The target is a RinA family phage transcriptional regulator from Facklamia hominis.

Target sequence: MTVKLRSGTYKYIESILRSYHDYEQYIYLREQELLNPHKDCDTNVGGGRGNAISDPTRIKASRLVEDRKVQVLKAEKQAVEKALASVDDVSKEIIVLWYLKKPRLVTWDGVANKVHLSRSQCIRRRDNFISLIADELGLK

Starting minibinder sequence: HPLSGAERAAQEAADRENRRLVRADNAVDDIIDALEIRLAAVPDPNSAEARRIRRQLFVHKRERFELPLEMHAFLVSIQQ

This is the structural model for those sequences.
Amino acid sequence: MTVKLRSGTYKYIESILRSYHDYEQYIYLREQELLNPHKDCDTNVGGGRGNAISDPTRIKASRLVEDRKVQVLKAEKQAVEKALASVDDVSKEIIVLWYLKKPRLVTWDGVANKVHLSRSQCIRRRDNFISLIADELGLK
Amino acid sequence: HPLSGAERAAQEAADRENRRLVRADNAVDDIIDALEIRLAAVPDPNSAEARRIRRQLFVHKRERFELPLEMHAFLVSIQQ
Repeated sequence: MTVKLRSGTYKYIESILRSYHDYEQYIYLREQELLNPHKDCDTNVGGGRGNAISDPTRIKASRLVEDRKVQVLKAEKQAVEKALASVDDVSKEIIVLWYLKKPRLVTWDGVANKVHLSRSQCIRRRDNFISLIADELGLK
Repeated sequence: HPLSGAERAAQEAADRENRRLVRADNAVDDIIDALEIRLAAVPDPNSAEARRIRRQLFVHKRERFELPLEMHAFLVSIQQ
């Protein structure tokens, strides 16, 4: 049986790669939101209490959901980093040129010229890299 | 085995949702790329124009980060 990623999985991993440099900042921002979920109305100090009705069970459930989202973002970041650490320098260069440099101003022919491989060799290395991330995330 | 009618309907709905997420991701990525090009062309990085573009980038980059979360949840939901 031929192993092949779902098209949606492939596109999802491309989305991760295009936004990789922003992951640390975004994870930080979401973690701050978890730590201070009621920053403006936590204690009714300034009369901001209004009709806010707090349900401890719903607040806990909301924080658990947001915590899982943070864990997904961390897993995505870590999967990219593990894959980068596991491939050779040529594959790293291909990923940097195609996904990580913003804006992308190269074609596949341009990538191939820079790393001294054929276009198809570069694309195959990109596809293999994406498969490593899919495997790490447990996705098909 | 061929898909049952219910299975076919579920697969078609999943394909539509996948296409929606992919289109949304591509659209926001295009906006971000255009803004990054514009920002790089601003002569004064401390100008009001540069600050406005950076605010727009922040909004769209935050939107983009919701898409990988939605895509992950979607892919997990269709993977048995």

All structures and all gains, losses and ties in binding described here are computed, not measured.

## Mutant 1: p.Gln79Trp

If p.Gln79Trp is applied to the starting binder, predicted binding goes down sharply. In the binder's terminal loop, Gln79 hydrogen-bonds to the backbone of target Gly138 and Lys140 and rests against Leu139. The mutant cannot be placed reliably on the target, so its contacts are unknown, but the indole may be too bulky here.

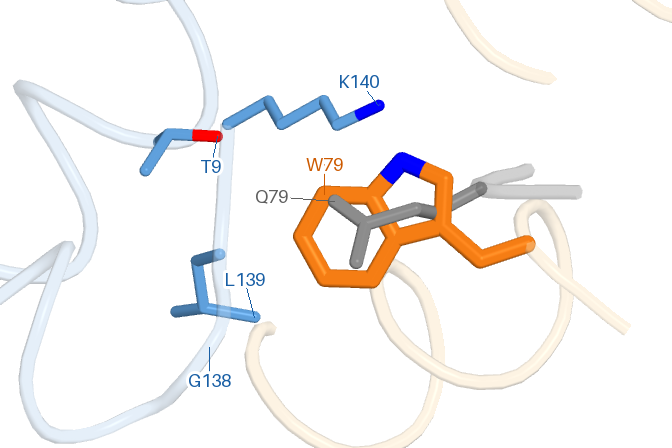
Close-up of p.Gln79Trp, with the old side chain gray, the new one orange, and target Thr9, Gly138, Leu139 and Lys140 blue. In every panel, a dashed line is a polar contact in that particular model; a bond that most other predictions lack is treated as absent in the text.

## Mutant 2: p.Pro68Trp

The binder carrying p.Pro68Trp underperforms the running best, still the starting design, in modelled binding. Pro68, in binder helix 2, only grazes the target, whereas tryptophan lies against target Tyr12, Ser15, Ser19 and Tyr23. Among other shifts, binder Asp33 loses its salt bridge to target Lys102. Accommodating so large a ring may cost more than the added contact returns.

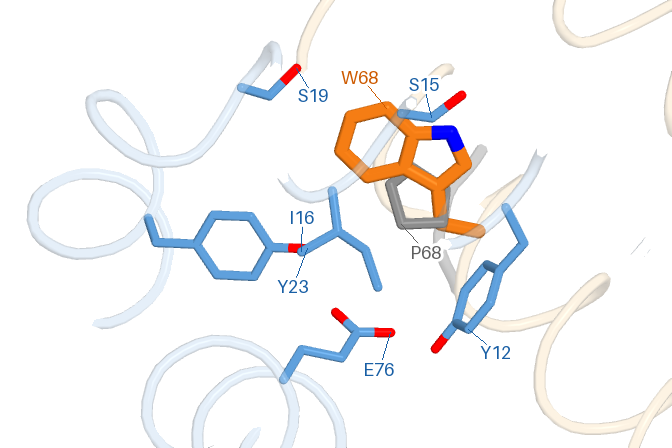
The p.Pro68Trp site with target Tyr12, Ser15, Ser19 and Tyr23.

## Mutant 3: p.Leu75Met

What p.Leu75Met produces is much weaker predicted binding. Leu75, in binder helix 2, nestles among target Gly8, Thr9, Tyr12 and Leu139. Methionine loses the Leu139 contact, while binder Ile78 parts from target Arg6 and binder Gln79 loses its hydrogen bonds. Branched leucine probably fits this patch better than a flexible, unbranched chain.

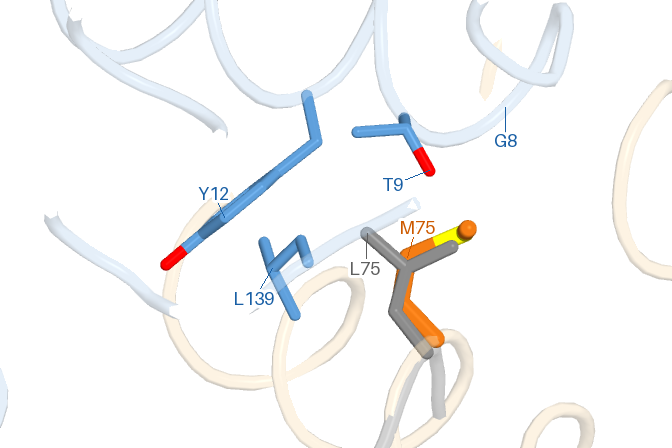
The p.Leu75Met site with target Gly8, Thr9, Tyr12 and Leu139.

## Mutant 4: p.Val22Tyr

With p.Val22Tyr applied, computed binding goes down. Both side chains reach from binder helix 1 to target Lys11, and the mutant adds a contact between binder Asn18 and target Gly8. These contacts do not explain the decline.

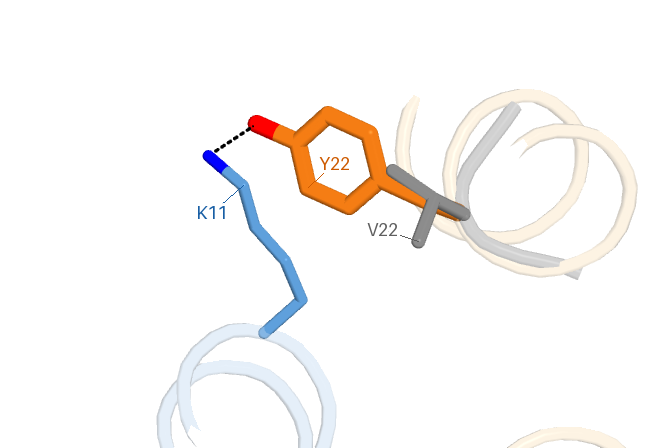
The p.Val22Tyr edit beside target Lys11.

## Mutant 5: p.Leu69Ala

The p.Leu69Ala mutant falls far short of the running best in predicted binding. Leu69, in binder helix 2, sits against target Lys69, Val72 and Leu73, whereas alanine keeps no lasting contact. The lost hydrophobic packing likely outweighs a new hydrogen bond from binder Arg64 to target Ser19.

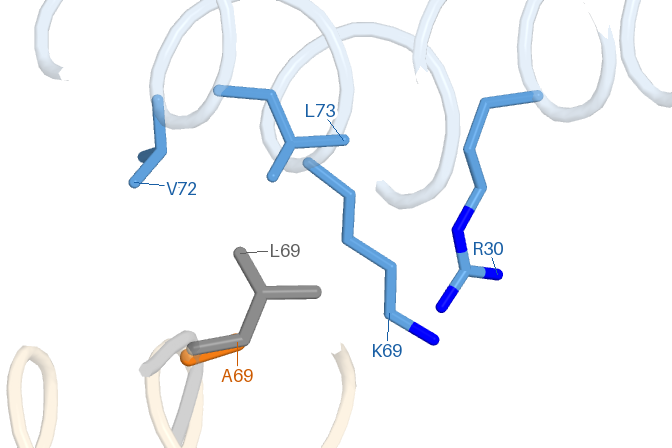
The p.Leu69Ala site with target Arg30, Lys69, Val72 and Leu73.

## Mutant 6: p.His72Val

The p.His72Val edit yields far weaker modelled binding. His72, in binder helix 2, lies against target Tyr12 and Val72, and no dependable arrangement of the complex emerges once it is replaced. Valine is short, nonpolar and branched near the backbone, so it may suit both the helix and this site poorly.

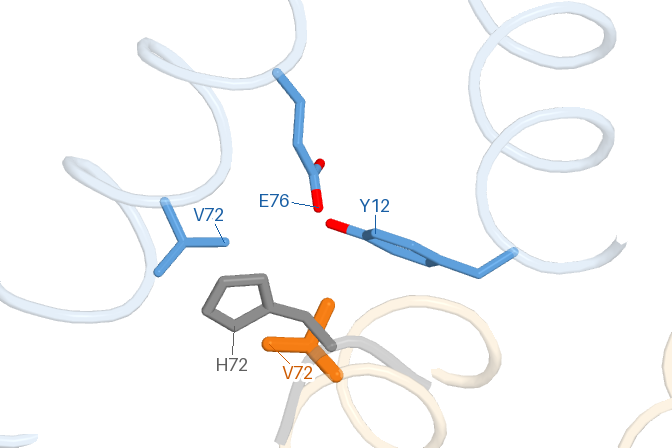
The p.His72Val site with target Tyr12, Val72 and Glu76.

## Mutant 7: p.Arg64Trp

If p.Arg64Trp is introduced, binding is expected to drop steeply. Arg64, in binder helix 2, touches target Ser19 and forms a salt bridge with Asp22, although it also lies near the target's positive Lys102. The mutant's placement is uncertain. Losing the charge pair and adding a rigid ring plausibly cost more than any relief from repulsion.

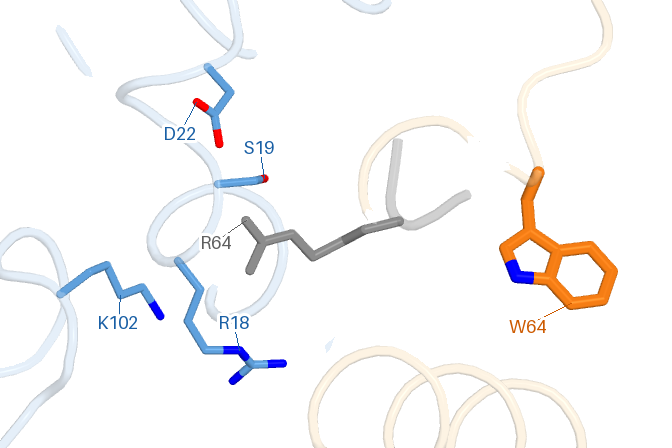
The p.Arg64Trp mutant laid onto the earlier design's pose, with target Arg18, Ser19, Asp22 and Lys102.

## Mutant 8: p.Asp25Leu

The binder carrying p.Asp25Leu outperforms the running best in predicted binding, and the edit is carried forward. Asp25, in binder helix 1, hydrogen-bonds to target Ser15 and pairs with Arg18. Leucine gives up both and leans on target Lys11, which also gains a hydrogen bond with binder Asn26 and a salt bridge with binder Asp29. The benefit may come from covering the lysine's hydrocarbon stem while polar neighbours engage its charged tip.

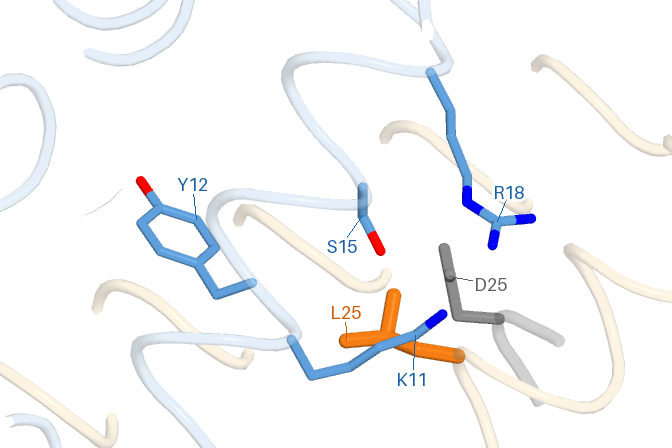
The p.Asp25Leu site with target Lys11, Tyr12, Ser15 and Arg18.

## Mutant 9: p.Asp29Glu

What p.Asp29Glu produces is essentially unaltered computed binding, and the edit is not kept. The longer acid in binder helix 1 still touches target Arg18 but loses the salt bridge to Lys11. Binder Leu25 and Asp33 also lose contacts, while binder Arg64 gains a salt bridge with target Asp22, so the changes may offset one another.

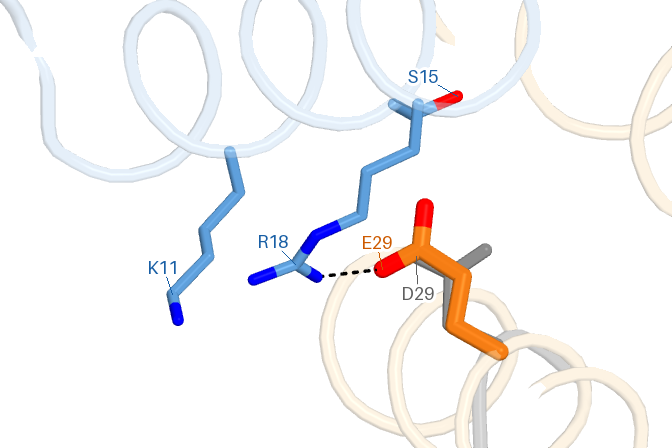
The p.Asp29Glu site with target Lys11, Ser15 and Arg18.

## Mutant 10: p.Asn18Asp

When p.Asn18Asp is applied, predicted binding goes up, and the edit joins p.Asp25Leu in the running best. Asn18, in binder helix 1, hydrogen-bonds to target Ser7 and the Gly8 backbone. Aspartate keeps the backbone bond and trades the other for a salt bridge with target Arg6, which now also pairs with binder Asp15. Charge complementarity around this loop arginine is the likely benefit.

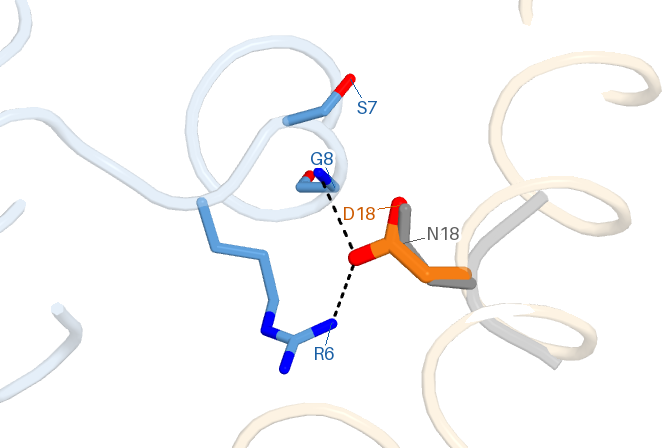
The p.Asn18Asp site with target Arg6, Ser7 and Gly8.

## Mutant 11: p.His72Asn

The p.His72Asn mutant roughly matches the running best in modelled binding and is not retained. Asparagine preserves histidine's contacts with target Tyr12 and Val72 and adds a hydrogen bond to the tyrosine. Set against the earlier valine result, this suggests that the ring is dispensable if a suitably shaped polar side chain replaces it.

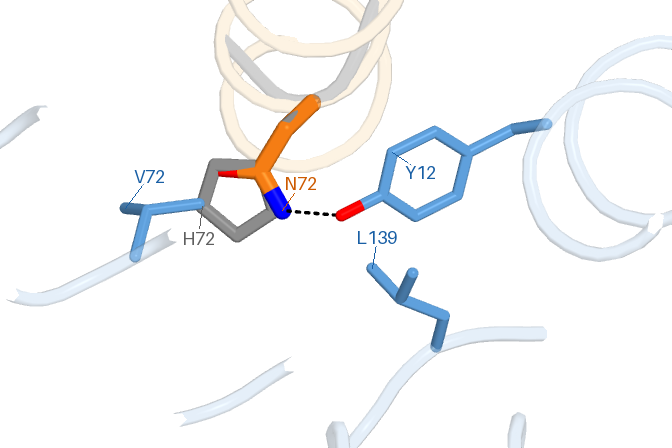
The p.His72Asn site with target Tyr12, Val72 and Leu139.

## Mutant 12: p.Asn26His

The result of p.Asn26His is weaker predicted binding. Asn26, in binder helix 1, both touches target Lys11 and hydrogen-bonds to it. Histidine stays in contact but loses the bond, which a new contact between binder Leu25 and target Ser15 apparently cannot make up for.

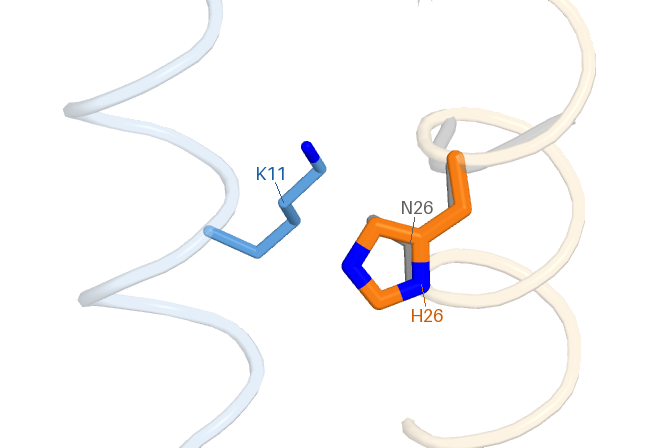
The p.Asn26His edit beside target Lys11.

## Mutant 13: p.Asp15Asn

If p.Asp15Asn is applied, computed binding stays about flat, and the running best is unchanged. In binder helix 1, the salt bridge from Asp15 to target Arg6 becomes a hydrogen bond. A neutral partner may suffice because binder Asp18 still offers the arginine a negative charge.

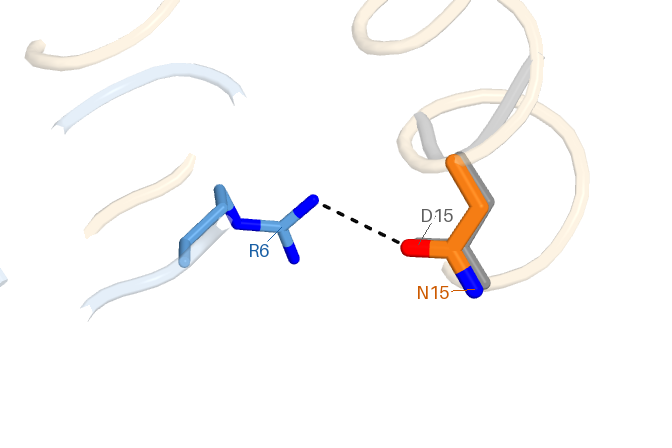
The p.Asp15Asn edit beside target Arg6.

## Mutant 14: p.Arg62Pro

The binder carrying p.Arg62Pro is about level with the running best in predicted binding, and the edit is set aside. Arg62, in binder helix 2, rests on target Tyr26, which proline only brushes. Proline usually strains a helix, but a new salt bridge from binder Glu66 to target Lys69 and a hydrogen bond from binder Asp18 to target Ser7 may compensate.

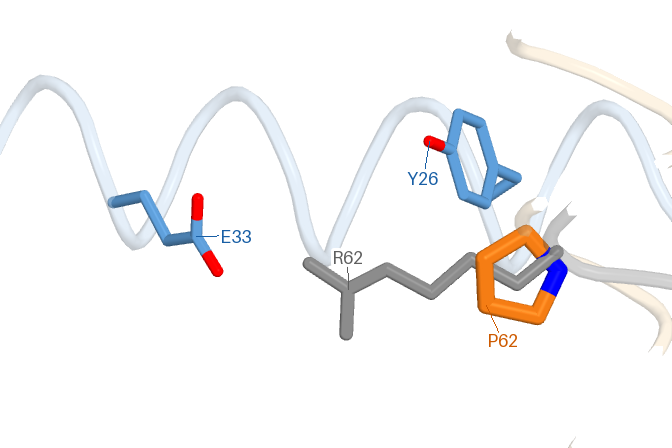
The p.Arg62Pro site with target Tyr26 and Glu33.

## Mutant 15: p.Pro68Ile

What p.Pro68Ile produces is tighter modelled binding, and this mutant becomes the running best. Where proline meets only target Tyr12, isoleucine also reaches Ser15 and Ile16. Binder Leu25 and Asp29 gain contact with target Ser15, and binder Arg64 no longer sits close to the like charges of target Arg18 and Lys102. A medium aliphatic side chain seems to fill a space for which tryptophan is too large, although the two are tested on different backgrounds.

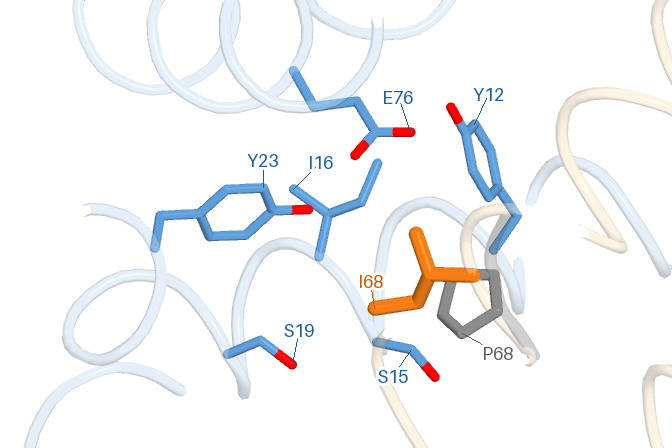
The p.Pro68Ile site with target Tyr12, Ser15, Ile16 and their neighbours.

## Mutant 16: p.Gln79Met

With p.Gln79Met applied, predicted binding holds roughly steady, and glutamine stays. Methionine keeps the contact with target Leu139 but loses the hydrogen bonds to the Gly138 and Lys140 backbone. Those bonds therefore appear replaceable, which points to bulk or shape as tryptophan's problem at this position.

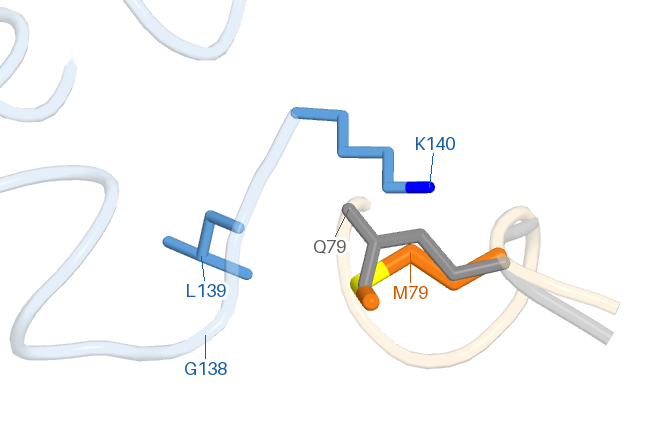
The p.Gln79Met site with target Gly138, Leu139 and Lys140.

## Mutant 17: p.Asp29Glu

Retested with binder Asp18 and Ile68 in place, p.Asp29Glu about equals the running best in computed binding and is not adopted. This time glutamate preserves the salt bridges to target Lys11 and Arg18 and the hydrogen bond to Ser15. The site appears to accept either length of acidic side chain.

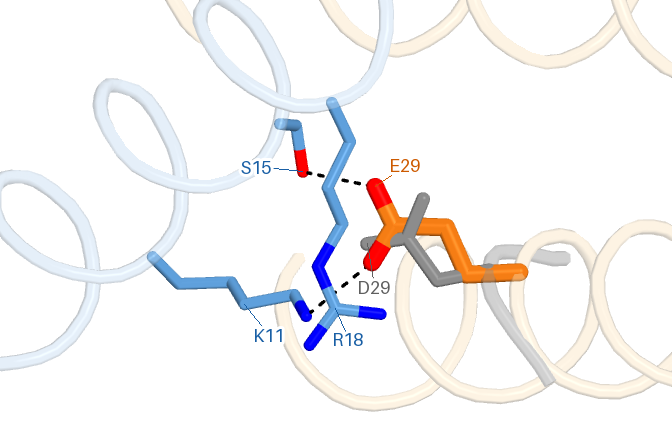
The p.Asp29Glu edit among target Lys11, Ser15 and Arg18.

## The final design and what the target favors

The overall best design is mutant 15, which combines p.Asn18Asp, p.Asp25Leu and p.Pro68Ile and is predicted to bind far better than the start.

Final sequence: HPLSGAERAAQEAADREDRRLVRALNAVDDIIDALEIRLAAVPDPNSAEARRIRRQLFVHKRERFELILEMHAFLVSIQQ

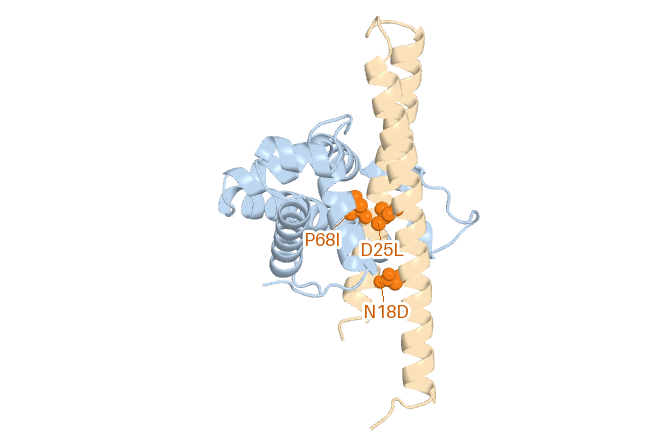
The whole final complex, with the target pale blue, the binder pale orange and the side chains that differ from the start as orange spheres.

On binder helix 2, the predictions favor medium, branched hydrophobic side chains: Ile68 against target Tyr12, Ser15 and Ile16, Leu69 against target Val72 and Leu73, and Leu75 between target Tyr12 and Leu139. They also favor histidine or asparagine at binder position 72 and arginine at 64, opposite target Asp22. Binder Lys61, Phe65 and Glu66 extend the modelled interface across target Asp22, Tyr23, Tyr26 and Arg30, but no edit tests them.

On binder helix 1, the predictions favor side chains that complement the target's basic residues. These are an acid at position 18 for target Arg6, leucine at 25 and a hydrogen-bonding asparagine at 26 for target Lys11, and either acid at 29 between target Lys11 and Arg18.

Binder positions 15, 62 and 79 tolerate asparagine, proline and methionine, respectively, without predicted gain. The predictions argue against large aromatics at binder positions 22, 64, 68 and 79, and against histidine at 26, alanine at 69, valine at 72 and methionine at 75.